Edits to a minibinder against an archaeal MoaD/ThiS family protein

The target was a MoaD/ThiS family protein from Archaea.

Target sequence: MLAKEDLSLRVKVRVFARLRELLKNREIEVEMGDGATVKDLLSILVEKYGEELREYLFLKDGSLKDHFVIYINGVSLNEAGGVHGILRNGDIVAILPPISGG

Starting binder: NNGELQIQTIEIDEDNLYLAALALTHNLKLNGIITSVKMKREPGRVSLIYESPSGDIIDVVLEERGGKHYAILKSRDRELVRRTASIVEQL

Folding the sequences together gives this model.
Amino acid sequence: MLAKEDLSLRVKVRVFARLRELLKNREIEVEMGDGATVKDLLSILVEKYGEELREYLFLKDGSLKDHFVIYINGVSLNEAGGVHGILRNGDIVAILPPISGG
Amino acid sequence: NNGELQIQTIEIDEDNLYLAALALTHNLKLNGIITSVKMKREPGRVSLIYESPSGDIIDVVLEERGGKHYAILKSRDRELVRRTASIVEQL
């Protein structure tokens, strides 16, 4: 394991559908500081992937669009404390975009 | 039921069957295709029973076989199979 300056946490972000195209991966690993929230994670993703991701995920007022669902280790975002919920090392964050069917 | 039993098998990209089940269920609800779900998880397999607004049923089994992952759709409602498959294909 690394030195103490690595008191960061690492989370895996699992994505589907259009998000896979935007991230060019089905899964990425994100390193953050201790105490990081889901909101911090989303901000890091937007910073890394730019305006296209921001416009895909968020309304103009900065809130997450209604039809995205986020799970943390299989538990919905609302049950995990919302966007201010604290992430832990090894968490798997799944971002489920709306998918149009038939 | 409306007719002859329809069975369709679709290989899916998602290797976490539980996450695939969550994504499928969420998007079927979002698109108005289902109103309820019953889910059973087993090693290497997730079984889903979905009910549409009209009361029609579609069974979906997500399973791993030989390192590949599949969705097996079964219903007597051809339209329900087609609509469900269109979402499954994006998993």
């Amino acid at each position: 394991m690394l030195a103490k300056e690595d008191l960061s946490l690492r989370v895996k972000v699992r994505v589907f559908a259009r998000l896979r195209e935007l991230l060019k991966n089905r899964e990425i690993e994100v390193e953050m500081g201790d105490g990081a929230t889901v909101k911090d994670l989303l901000s890091i993703l937007v910073e890394k992937y730019g305006e296209e991701l921001r416009e895909y995920l968020f309304l103009k007022d900065g809130s997450l669009k209604d039809h995205f669902v986020i799970y943390i280790n299989g538990v919905s975002l609302n049950e995990a404390g919302g966007v201010h919920g604290i992430l832990r090392n090894g968490d798997i964050v799944a971002i489920l975009p709306p998918i149009s069917g038939g | 039921n409306n007719g002859e039993l329809q069975i369709q098998t679709i290989e899916i990209d998602e290797d976490n069957l539980y996450l695939a089940a969550l994504a499928l269920t969420h998007n079927l609800k979002l698109n108005g295709i289902i109103t309820s779900v019953k889910m059973k998880r087993e090693p290497g397999r997730v079984s889903l029973i979905y009910e549409s607004p009209s009361g029609d049923i579609i069974d979906v089994v997500l399973e791993e076989r030989g390192g590949k992952h599949y969705a097996i759709l079964k219903s007597r409602d051809r339209e329900l199979v087609r609509r469900t498959a269109s979402i499954v294909e994006q998993l």

All structures and binding effects described here were computed rather than measured.

Round 1. Under Y18F, predicted affinity for the target held steady. Y18, in the binder's first helix, had only grazed target G74, and the phenylalanine rested against it more fully. Neither the closer contact nor the loss of the hydroxyl seemed to matter much, and the starting design remained the current lead.

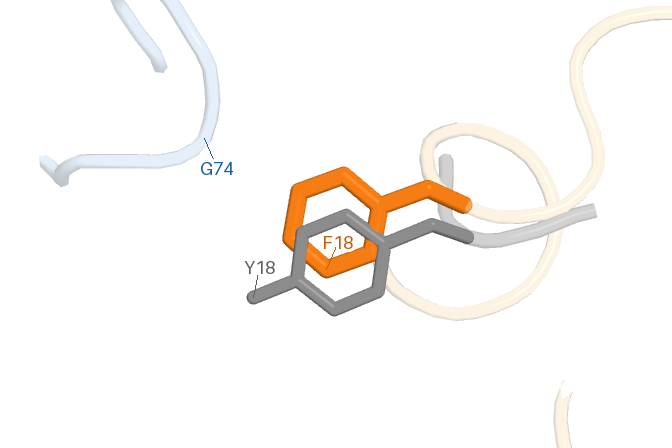
Y18F is shown beside target G74, with the old side chain in gray, the new one in orange and target residues in blue. Dashes in these pictures mark polar contacts in a single prediction; the text counts only contacts that most of the models share.

Round 2. Carrying L22E and N31S, the binder was predicted to bind worse than the current lead. In the first helix, L22 had lain against target Y71, while N31 had hydrogen-bonded to the backbone of target I99 and G101 and touched S100. The variant could not be placed reliably on the target. A charge beside the aromatic ring or a serine too short to reach the backbone could each have been responsible, and both edits were dropped.

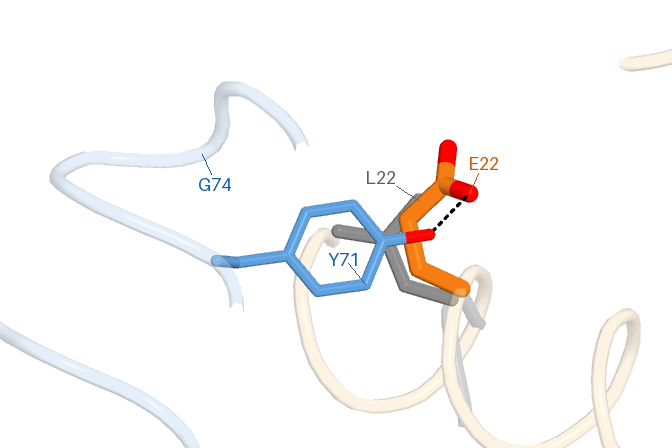
L22E is shown with target Y71 and G74.

Round 3. Given E14D, the model expected improved binding. The binder's loop residue E14 had formed salt bridges with target R14, R20 and R26 and touched F16. The shorter aspartate kept the bridges to R14 and R26 and leaned on the latter, but gave up R20 and F16. Elsewhere, binder N27 gained a hydrogen bond to the backbone of target P97 and a contact with P98. Shortening the acid may have let the first helix settle more favorably, and the variant became the current lead.

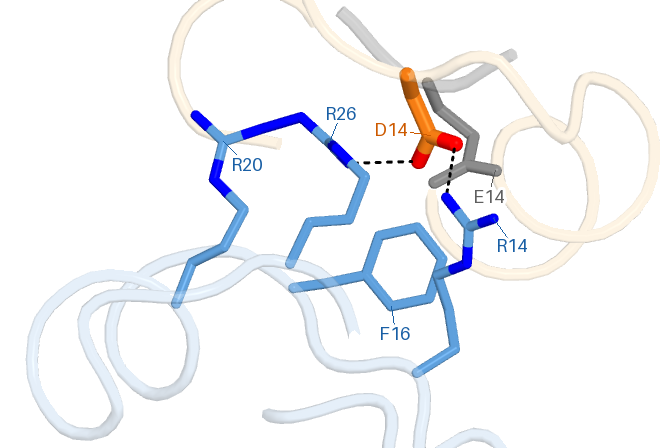
E14D is shown with target R14, F16, R20 and R26.

Round 4. Once N31K and L91I were introduced, the binder was predicted to hold the target more loosely. In the current lead, N31 bonded to the backbone of the target's C-terminal tail, and the binder's last residue, L91, made a backbone-to-backbone hydrogen bond with target A17. The variant's placement was too uncertain for its contacts to be read. Lysine cannot reproduce the hydrogen bonding of a short amide, but this round could not separate the edits, and neither was kept.

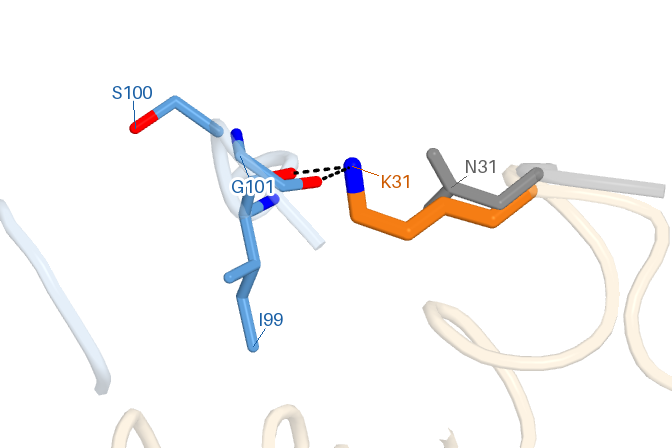
N31K is shown with target I99, S100 and G101.

Round 5. Carrying N31E, the binder formed a modelled interaction weaker than that of the current lead. The glutamate merely brushed target I99, S100 and G101, without the asparagine's hydrogen bonds, and binder L19 lost contact with target F16. An amide can both donate and accept hydrogen bonds, whereas a carboxylate only accepts them, so the tail probably needed the chemistry and length of asparagine. N31 was retained.

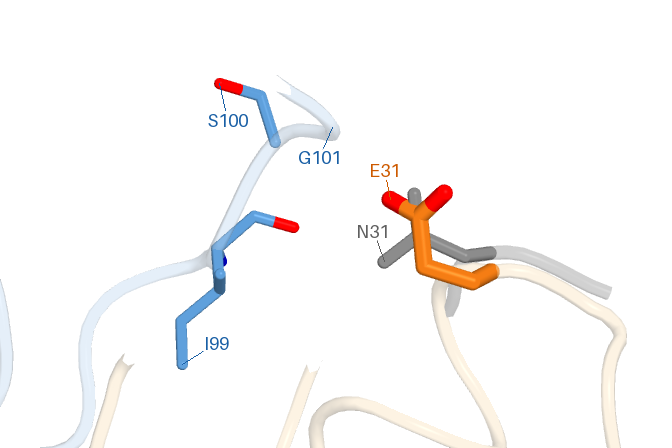
N31E is shown with target I99, S100 and G101.

Round 6. Following D15Y and L91Q, predicted affinity decreased relative to the current lead. The binder's loop residue D15 had formed a salt bridge with target R14, and L91 had bonded to the backbone of target A17. No dependable arrangement of the complex emerged. Removing the acid and making the terminal side chain polar were both plausible costs, and the pair was discarded.

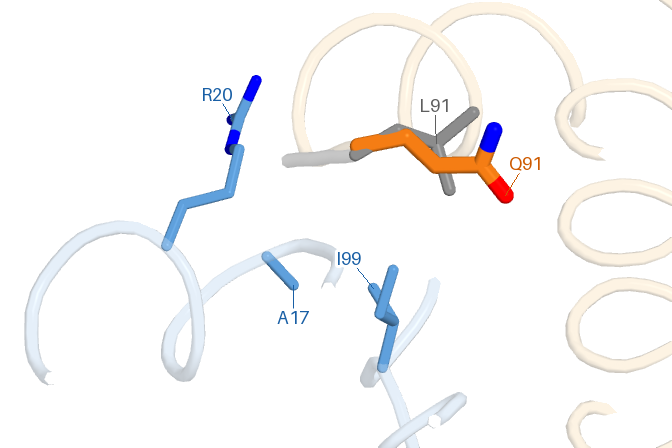
L91Q is shown with target A17, R20 and I99.

Round 7. Under L91F, computed affinity went down. The phenylalanine lay against target I99, but the backbone hydrogen bond to target A17 disappeared. Binder D14 picked up a contact with target F16 and a salt bridge with R20, evidently without making up the difference. The bulky ring may have displaced the binder's terminus, and the edit was not kept.

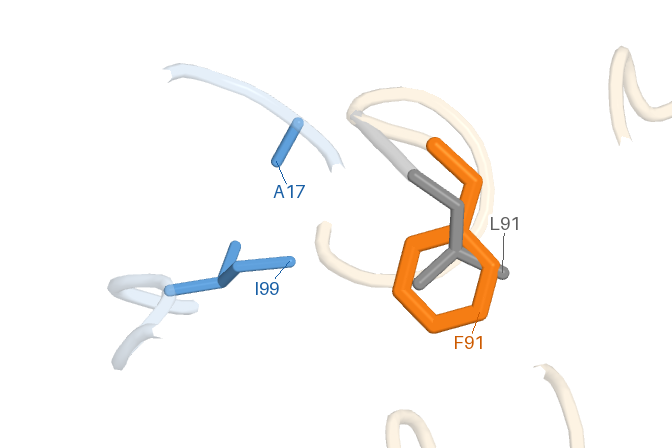
L91F is shown with target A17 and I99.

Round 8. Carrying D15S and A23P, the binder was expected to bind worse than the current lead. Serine lost the salt bridge to target R14 and found no lasting partner. Proline, in the first helix, still touched target F16 and L96 as alanine had, but nearby binder L19 lost its contacts with target F16 and A94. Either the missing charge or a helix distorted by proline could have explained the decline, and neither edit was carried forward.

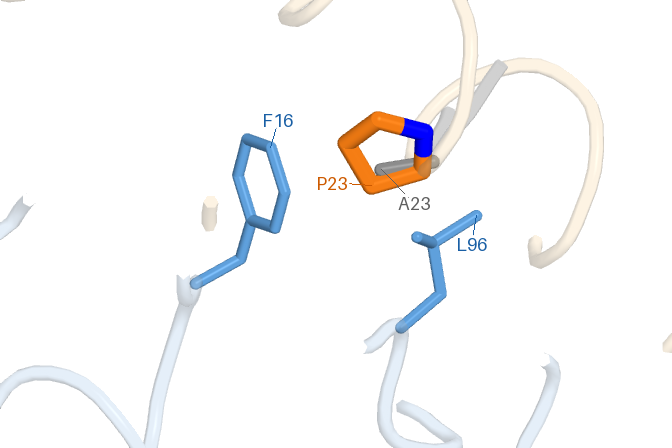
A23P is shown with target F16 and L96.

Round 9. Given A23F, the model expected stronger binding. Alanine had reached only target F16 and L96, whereas phenylalanine extended to P97 and I99 as well. Binder D14 also regained its salt bridge with target R20, while binder S86 and L91 came against target G101 and F16, respectively. The ring appeared to fill a hydrophobic space that a methyl group had left largely empty. This variant became the current lead.

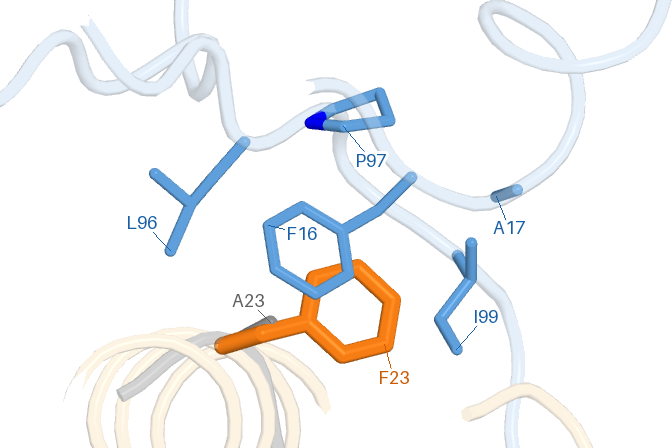
A23F is shown with target F16, A17, L96, P97 and I99.

Round 10. Once L30T was introduced, the binder held the target far more loosely in the prediction. L30, in the first helix, had rested on target H67 and P98. Threonine maintained no contact with the target, and binder F23 lost touch with target P97. The shorter, more polar side chain probably could not span the gap, and its β-branch may also have suited the helix poorly. Leucine stayed.

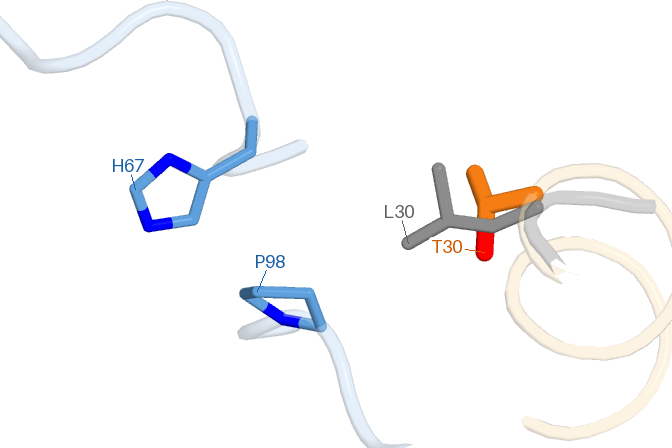
L30T is shown with target H67 and P98.

Round 11. Carrying D14S and L91M, the binder formed a predicted interaction that roughly matched that of the current lead. Serine gave up the salt bridges to target R14 and R20 and only skimmed F16, but neighboring binder D13 gained a bridge to target R20. Methionine lost the leucine's contact with target F16, kept its backbone hydrogen bond to R20 and added one to A17. The gains may have offset the losses, although the separate effects were unknown. The current lead was unchanged.

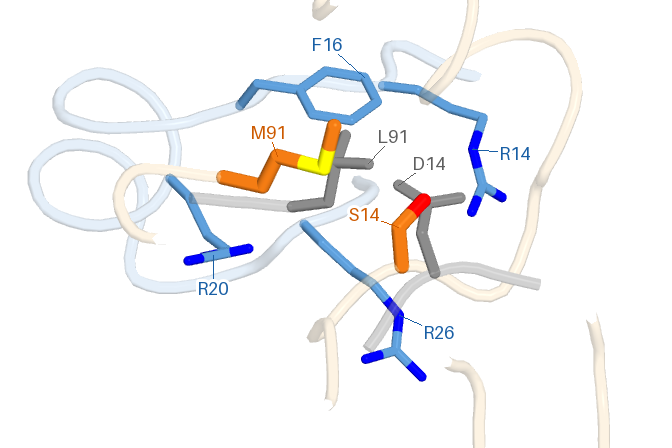
L91M and D14S are shown with target R14, F16, R20 and R26.

Round 12. Following R83Q, computed affinity was maintained. Neither side chain at this position in the binder's second helix engaged the target persistently, which probably explained the tolerance. The salt bridge from binder D14 to target R20 and the contact from binder S86 to target G101 lapsed without evident cost. The edit was not adopted.

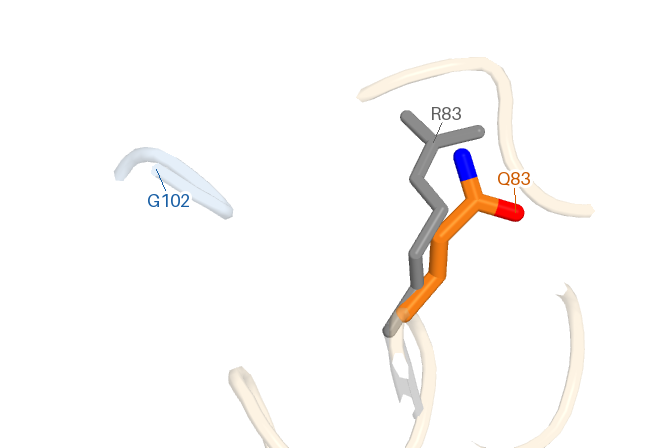
R83Q is shown with target G102.

Round 13. Under N16Y and A20V, predicted affinity went up. The binder's loop residue N16 had scarcely reached target R14, whereas tyrosine lay against both R14 and I92, a setting suited to a broad aromatic ring. In the first helix, valine touched target F16 only lightly, as alanine had. Binder L91 regained its backbone bond to target A17, and binder S86 lost contact with target G101. The contacts pointed toward the tyrosine, but neither edit was tested alone. Both entered the current lead.

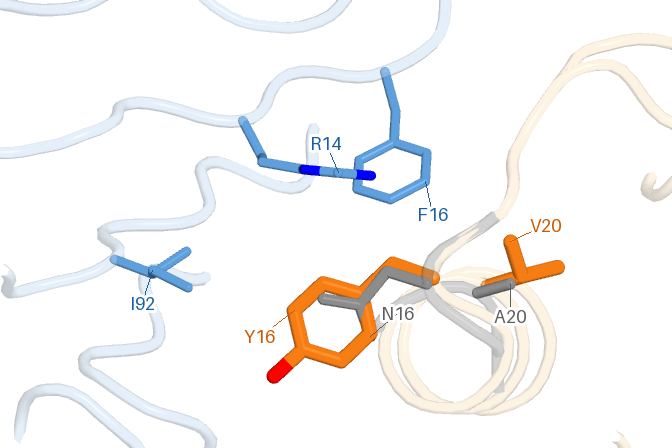
N16Y and A20V are shown with target R14, F16 and I92.

Round 14. Carrying L91I, the binder was predicted to bind better than the current lead. Like leucine, isoleucine touched target F16 and made the backbone hydrogen bond with A17, so the contacts did not explain the gain. The result suggested that N31K had been the liability in round 4, although the binder had changed since then. This variant became the current lead.

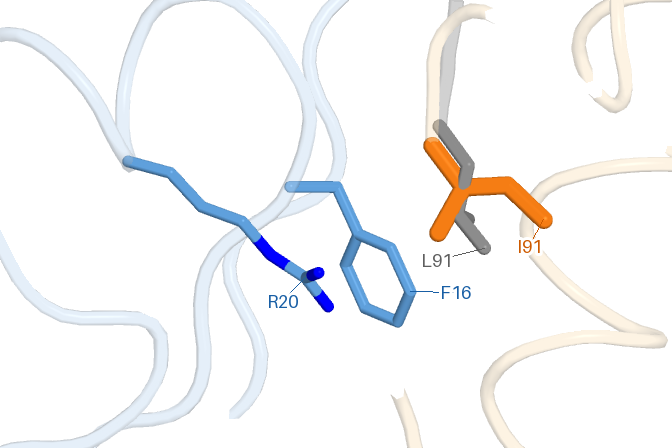
L91I is shown with target F16 and R20.

Round 15. Given F23A, the model expected greatly diminished binding. The binder's phenylalanine had contacted target F16, A17, L96, P97 and I99, and alanine retained only L96. Together with round 9, the reversal supported the view that this hydrophobic surface needed a large side chain to fill it. F23 was retained.

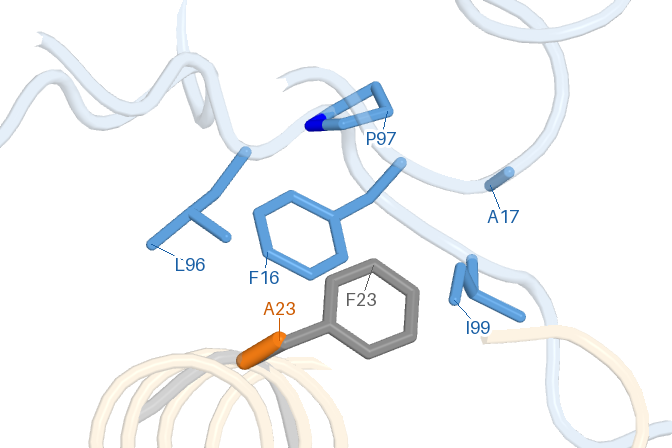
F23A is shown with target F16, A17, L96, P97 and I99.

Round 16. Once I91Y was introduced, the binder was predicted to hold the target much more loosely. Tyrosine lay against target F16 and R20 but lost the backbone hydrogen bond to A17. Phenylalanine had lost the same bond in round 7, suggesting that an aromatic ring fitted poorly at the binder's terminus even when it found contacts of its own. The edit was dropped.

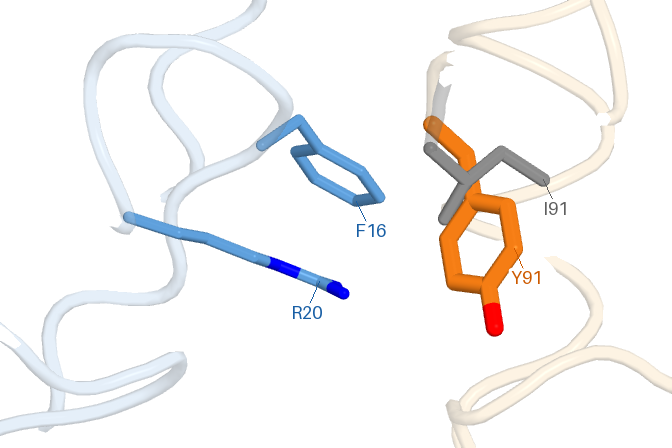
I91Y is shown with target F16 and R20.

The best design overall was that of round 14, carrying E14D, N16Y, A20V, A23F and L91I. It was predicted to bind far better than the starting design, and its interface was modelled with confidence.

Final binder: NNGELQIQTIEIDDDYLYLVALFLTHNLKLNGIITSVKMKREPGRVSLIYESPSGDIIDVVLEERGGKHYAILKSRDRELVRRTASIVEQI

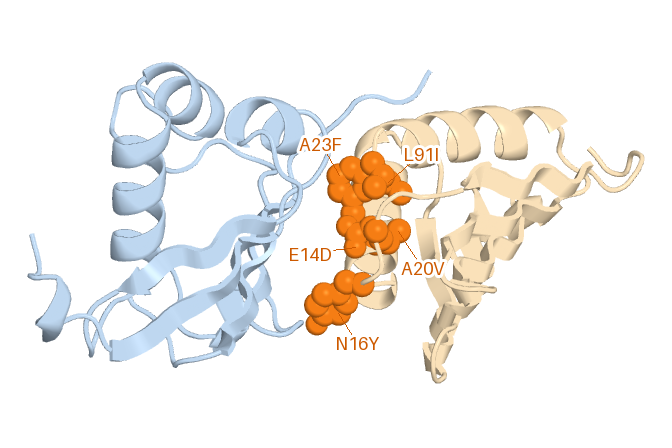
The whole final complex is shown with the target in pale blue, the binder in pale orange and the side chains that differ from the start as orange spheres.

The predictions favored a hydrophobic center built on the binder's first helix, with a large aromatic residue at position 23 covering target F16, A17, L96, P97 and I99, and leucine at position 30 reaching target H67 and P98. Binder L19 and L22 extended this surface to target A94 and Y71. Along the target's tail, the favored partners were the binder's amides N27 and N31, which hydrogen-bonded to the backbone.

Facing the target's arginines, the preferred binder loop was acidic at positions 13 to 15, with aspartate ahead of glutamate at 14, although serine there was tolerated alongside L91M. Binder Y16, against target R14 and I92, was favored in combination with V20. At the binder's terminus, position 91 did best with an aliphatic side chain, particularly isoleucine, while the edits tried at binder positions 18 and 83 made little difference.

The predictions argued against shrinking binder residues 23 or 30, replacing N31 with an acid, and placing an aromatic ring at 91. More tentatively, since these edits came only in pairs, they also disfavored a charge at 22, proline at 23, serine or lysine at 31, glutamine at 91 and loss of the acid at 15.